# Side-chain substitutions in a minibinder against the SH2 domain of adapter protein B

A surface that mixes charged side chains, nonpolar groups and exposed backbone poses a chemical problem: a binder must displace water from it without leaving buried polar groups unpaired. The site considered here, on the SH2 domain of mouse SH2 domain-containing adapter protein B, was of this kind. All structures and effects on binding described below were computed, and none was measured in a laboratory.

Target sequence: WYHGAISRSDAENLLRLCKECSYLVRNSQTSKHDYSLSLKSNQGFMHMKLAKTKEKYVLGQNSPPFDSVPEVIHYYTTRKLPIKGAEHLSLLYPV

Starting sequence of the 84-residue minibinder: QSYIERLGRLAAKLSPKEFKELIKGVKKSSLFLFLFFLNDAIANGLGSSDNEKEWAEKLRYLQEQAVSQGISKKDFEDIISFLD

Predicted structure:
């Protein structure tokens, strides 16, 4: 599910024909220490910041901090993403 | 495309004055997704301009609207922190 330095547009192309809750992780285009999580939903493509702060990784300011990106991903495979209006979404299908 | 995705794409193309009027119709329950798709449209160049001041003005208006609907400044900033 880690695709490195692909663009936001490339991520959308990879996800276009995938089912809902298909996801990938890529490098942030604007921050060399951060990552981006790209997700397919029936409402559209969703791109979220995976921020590195003090040697921990968070998905937004209210997320639990984790020691690694794989731990963040694992946490959200069984829990809903913190997206009001799309609470059915989770990280189900790695691309 | 969902209605809220189309609304975000439209809003990205508006002047700040037109944007201020449009967002009066964005409900509290739709704010997160509206922000998500507005940001996405900008990131994909649909509403791109060389005027970063215009973007700051739109976000300021949207935050004011959110606060008027009972969303705290902290909660609004938390949503912004989540957007890529």

Each variant was made from the parent sequence, meaning the best design up to that point, and was compared with it. All substitutions were in the binder, which met the target mainly through helix 3, helix 5 and its C-terminal tail.

## Helix 3 and the C-terminal segment

N39H in helix 3 was combined with L83P in the tail. Binder N39 had only grazed target R8, and binder L83 had lain at the fringe of target H47 and K49. The variant was predicted to bind about as well as the parent sequence and was not kept. Binder H39 and the backbone of binder D84 gained hydrogen bonds to target R8 and R26, respectively, while helix 5 lost those to target Q61 and N62. These changes may have offset one another.

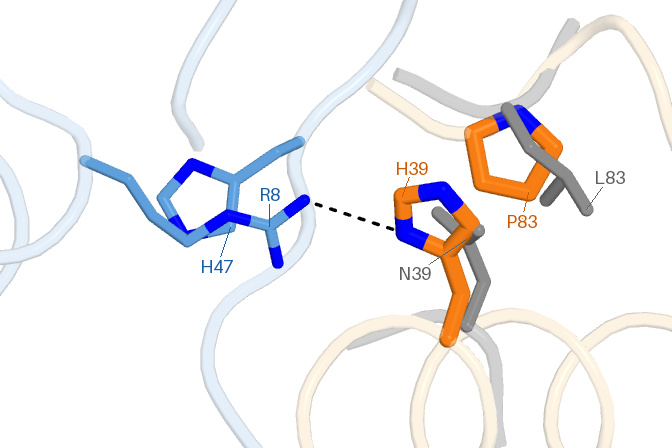
Binder substitutions L83P and N39H near target R8 and H47, with old side chains in gray, new ones in orange and target residues in blue. Here and below, any dashes link polar atoms that lie close in one sampled model; the description keeps to bonds found in a majority of the models.

F34L and F36R were both in helix 3. Binder F34 had made no consistent target contact, whereas binder F36 had rested against target M46, H47 and M48. Carrying both substitutions, the binder formed a far weaker predicted interaction, and it could not be placed reliably on the target. A charge against the methionines was a plausible cause, although F34L may also have disturbed the binder's fold.

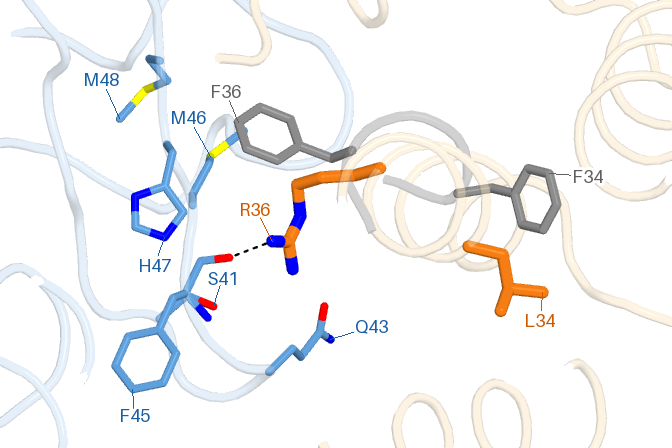
Binder F36R and F34L, with target residues including M46, H47 and M48.

F32D replaced a helix 3 ring that had lain against target I83 and K84. In the predictions, it appeared to compromise binding. No dependable arrangement of the complex emerged. Although aspartate might pair with lysine, the result suggested that covering the isoleucine and the lysine's hydrocarbon stem mattered more.

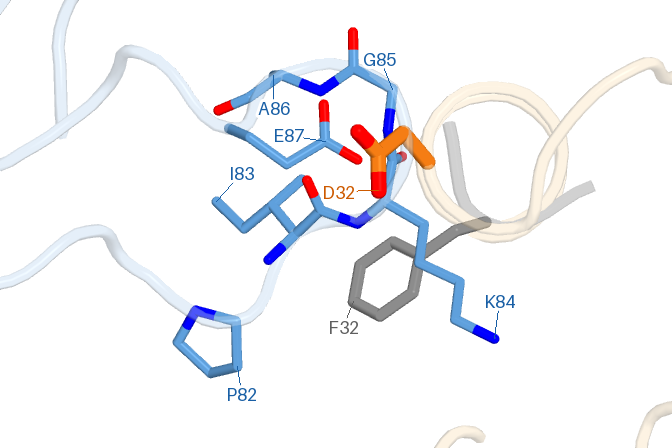
Binder F32D superimposed on the parent complex, beside target P82 through E87.

F36Y added a hydroxyl to the ring facing target M46, H47 and M48, and the accompanying S81T altered a helix 5 serine hydrogen-bonded to the backbone of target Q61. The pair amounted to a large loss for predicted binding and left the binder's position uncertain. The hydroxyl may have been buried without a partner, or the branched threonine may have strained its helix; their effects were not separated.

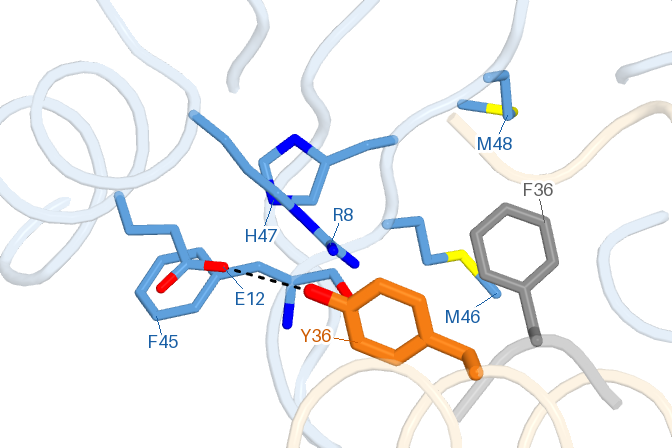
Binder F36Y, with target R8, E12 and F45 through M48.

D40S removed a helix 3 carboxylate that had formed a salt bridge with target R8 while sitting near the like charge of target E12. This variant was predicted to bind far worse, and its contacts could not be assigned. The attraction to arginine probably outweighed any repulsion from glutamate.

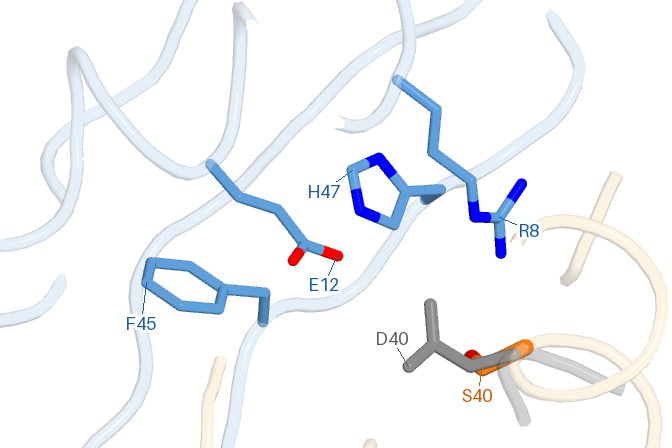
Binder D40S superimposed on the parent complex, with target R8, E12, F45 and H47.

F37Y extended a helix 3 ring that had leaned on target Q43 and G44. With tyrosine there, the modelled interaction was weaker than that of the parent sequence. The complex was too uncertain to show why, but a longer aromatic side chain may have fitted poorly against this target loop.

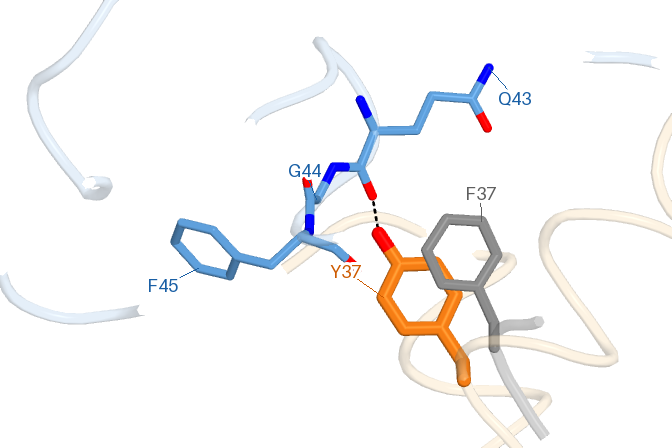
Binder F37Y beside target Q43, G44 and F45.

F32W and L33E changed neighbors in helix 3, of which the first had touched target I83 and K84 and the second target G85. Together they appeared to reduce computed binding, and no well-defined complex was obtained. Either the larger ring or the new charge could have disrupted the packing on that loop.

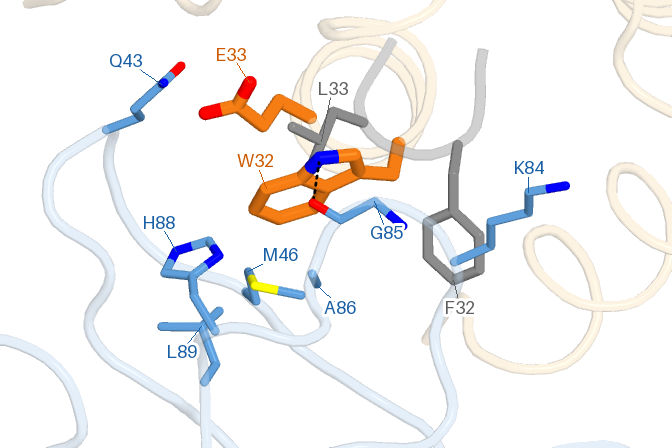
Binder F32W and L33E, with target residues including Q43, M46, K84 and G85.

L33E, at the contact with target G85, was next paired with D84L. The binder's terminal D84 had formed salt bridges with target R8 and R26 and a hydrogen bond with target S36, while its backbone bonded to target R8 and H47. The combination was a large loss for predicted binding, with no trustworthy geometry. Leucine could not have replaced the carboxylate in so polar a pocket, which may explain the steeper decline than in the previous L33E variant, but D84L was not tested alone.

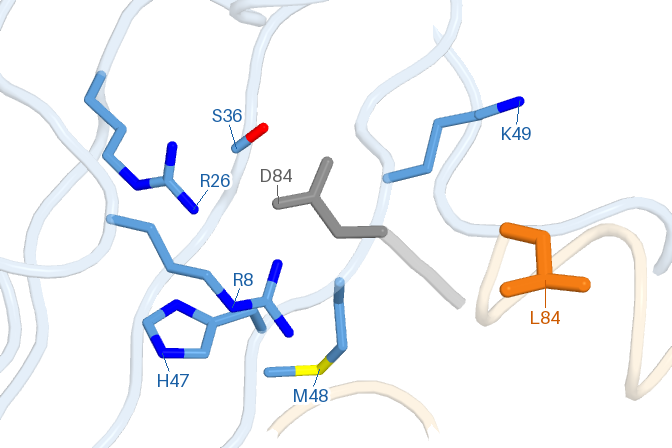
Binder D84L superimposed on the parent complex, with target R8, R26, S36 and H47 through K49.

F37N and A43M were made together in helix 3, where binder F37 had covered target Q43 and G44 and binder A43 had touched target R8. The variant was predicted to bind better, and both substitutions entered the parent sequence. Binder N37 hydrogen-bonded to the backbone of target Q43, and binder M43 lay against target R8. Among other shifts, binder D40 gained a hydrogen bond to target H47, while binder D84 lost its salt bridge with target R8. A small amide may have suited the loop's backbone, and methionine the arginine's long stem, but neither could be credited separately.

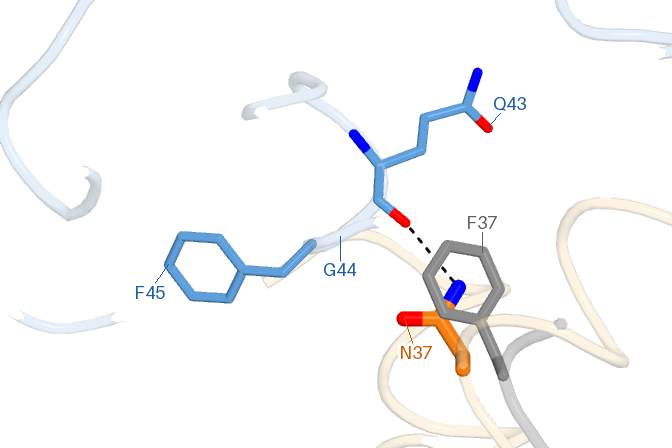
Binder F37N beside target Q43, G44 and F45.

## The target's nonpolar patch and charged helix

F82Y modified a helix 5 ring that had nestled among target M48, L59, G60 and P82, with its backbone hydrogen-bonded to that of target K49. The predicted interaction roughly matched that of the parent sequence, which was retained. Binder Y82 kept the backbone bond, hydrogen-bonded to the backbone of target P82 and reached target I83, but no longer touched target M48. The polar gain may have been balanced by the altered packing.

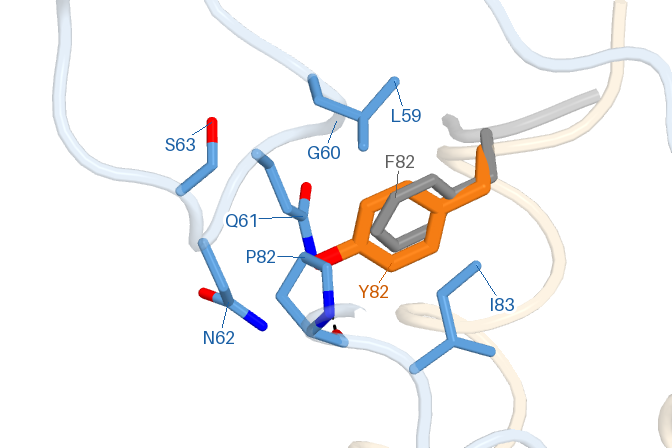
Binder F82Y, with target residues including L59, G60, P82 and I83.

D75E and F82T changed, respectively, a helix 5 aspartate salt-bridged to target K84 and the same ring beside target M48 and L59. The pair appeared to compromise predicted binding severely, and the binder found no reliable placement. Threonine was probably too short and polar to cover the patch, although lengthening the acid may have contributed.

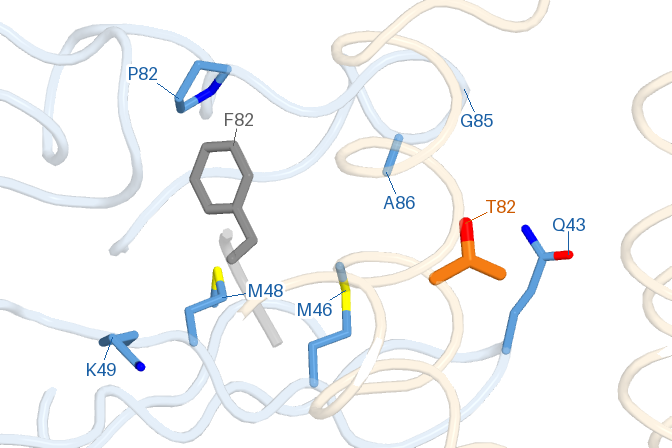
Binder F82T superimposed on the parent complex, with target residues including M46, M48, K49 and P82.

D40L replaced the aspartate near target E12 that had paired with target R8 and hydrogen-bonded to target H47. It was a large loss for computed binding, and the new contacts were unresolved. Since neither a small polar residue nor a nonpolar one had stood in for aspartate, the charge itself seemed important.

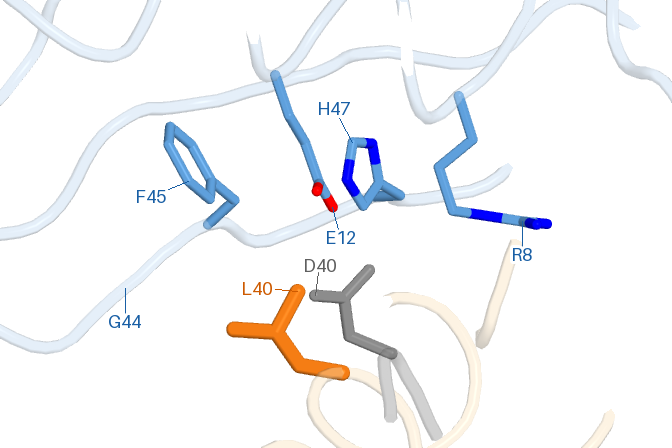
Binder D40L, with target R8, E12, G44, F45 and H47.

F36R was then made alone, at a ring that in this parent sequence contacted target M46, M48 and I83. The variant was predicted to bind far worse and gave no credible bound structure. Arginine was thus sufficient for a large decline without F34L, probably because these nonpolar neighbors could not compensate for stripping water from its charge.

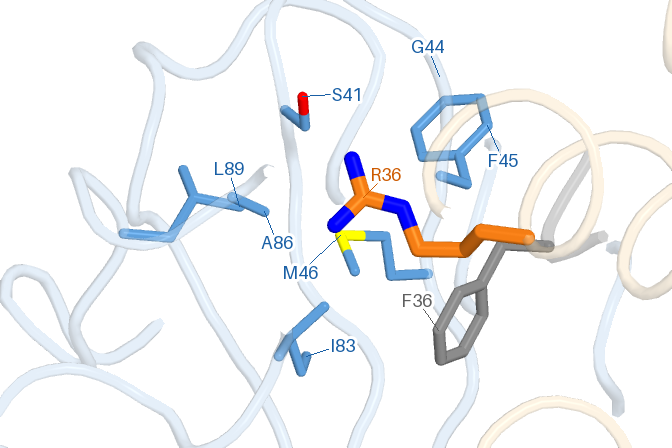
Binder F36R superimposed on the parent complex, with target residues including F45, M46 and I83.

N44Y enlarged a helix 3 residue that had hydrogen-bonded to target E12. It appeared neutral in the predictions and was not carried forward. Binder Y44 kept that bond, added one to the backbone of target S9 and spread across target R8, S9 and E12. Meanwhile, binder D40 lost its hydrogen bond to target H47, which may have cancelled any benefit.

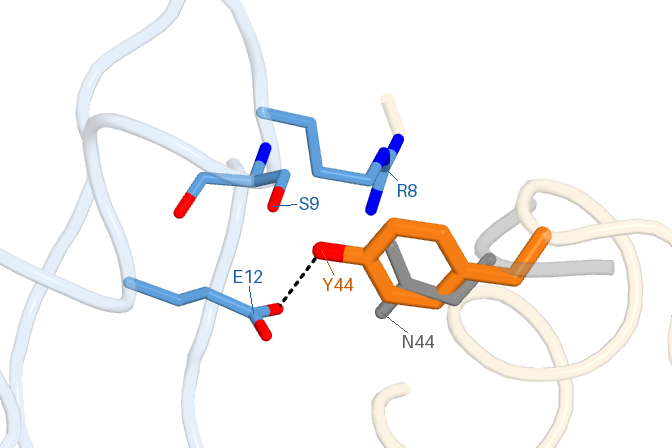
Binder N44Y beside target R8, S9 and E12.

## Helix 5 and the margins of the interface

F82M put a flexible thioether in place of the ring that had contacted target M48, L59, G60 and P82. Carrying it, the binder formed a far stronger predicted interaction, and the variant became the parent sequence. Binder M82 retained the backbone bond to target K49 and the contacts with target M48, L59 and G60, while exchanging target P82 for I83. That exchange alone did not explain the size of the gain, since tyrosine had also reached target I83. Methionine may have conformed to the patch better than either ring while offering the reach that threonine lacked.

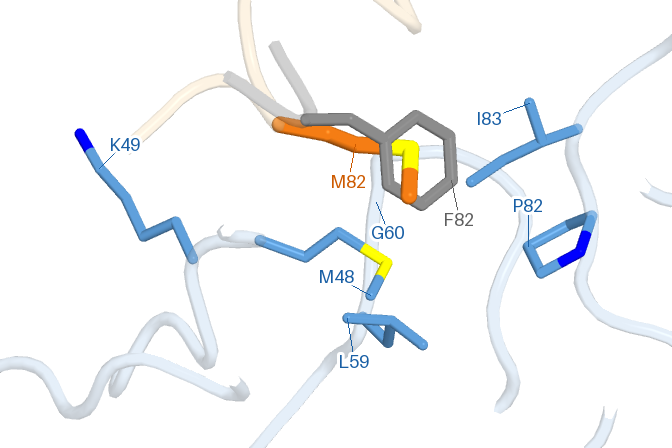
Binder F82M among target M48, K49, L59, G60, P82 and I83.

S30E in helix 3 was combined with I79H in helix 5. Binder S30 had lacked a persistent target contact, and binder I79 had rested on target I83. The pair made little difference to predicted binding and was not adopted. Binder E30 remained unengaged, whereas binder H79 touched target I83 and K84 and hydrogen-bonded to the latter's backbone. The new bond may only have repaid the cost of burying a more polar side chain.

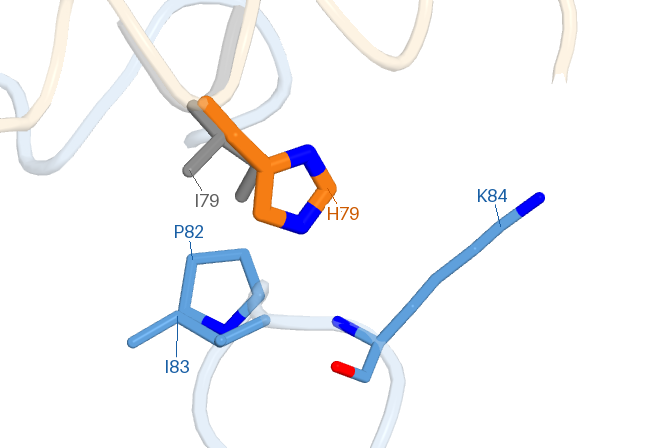
Binder I79H beside target P82, I83 and K84.

N39H and I79H were also combined, replacing residues that had brushed target R8 and rested on target I83, respectively. This variant was predicted to bind far worse. Neither histidine held a steady target contact. Binder M82 also lost contact with target L59, binder I4 parted from target Q43, and binder D78 lost its hydrogen bond to the backbone of target Q61. Each histidine had been tolerated in a different pairing, and the contacts did not reveal why this combination loosened the modelled interface.

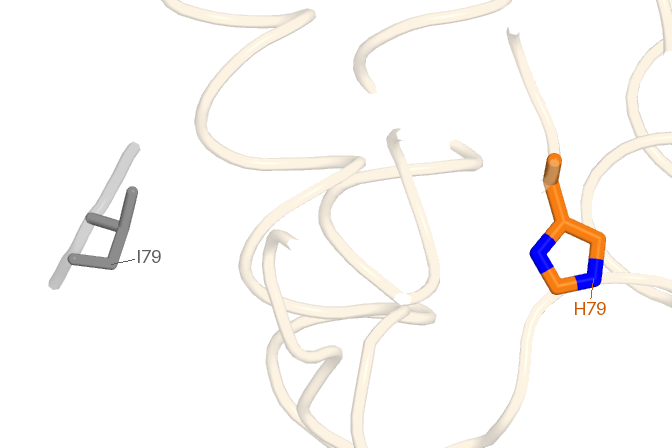
Binder I79H with the parent binder superimposed on the variant's pose, where no target residue lay near enough to draw.

## The interface as a whole

The best design carried F37N, A43M and F82M. It was predicted to bind far better than the starting design, and its interface was modelled with confidence.

Final sequence: QSYIERLGRLAAKLSPKEFKELIKGVKKSSLFLFLFNLNDAIMNGLGSSDNEKEWAEKLRYLQEQAVSQGISKKDFEDIISMLD

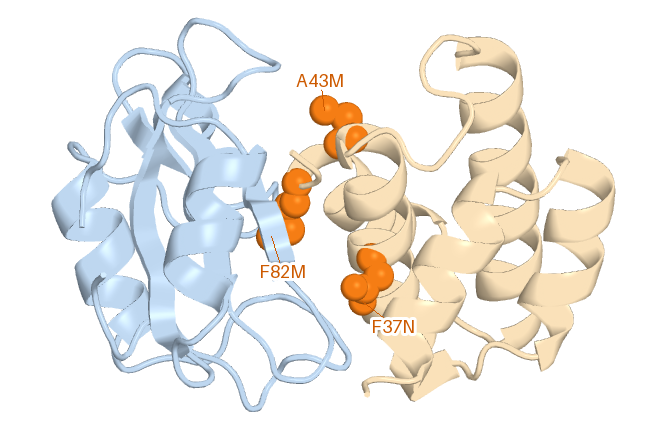
The whole final complex, with the target in pale blue, the binder in pale orange and the side chains changed by F37N, A43M and F82M as orange spheres.

The predictions favored nonpolar coverage of target M46, M48, L59 and I83, supplied by phenylalanines at binder positions 32 and 36 and by methionine, in preference to an aromatic ring, at position 82. Beside this patch, they favored aspartate at binder position 40, facing target R8 and H47. Less directly, they supported keeping binder D84, which in the final complex hydrogen-bonded to target S28, T30 and S36. The backbones of binder residues 82 and 84 paired with those of target K49 and H47. Binder N37 and M43 were favored as a pair, meeting the backbone of target Q43 and target R8, respectively.

The predictions disfavored aspartate at binder position 32, arginine at 36, tyrosine at 37 and loss of the carboxylate at 40. Variants containing L33E, F36Y, F82T or D84L also fared poorly, though each had a second substitution, as did the variant combining N39H with I79H. Extra hydrogen bonds at the margins did not by themselves improve predicted binding.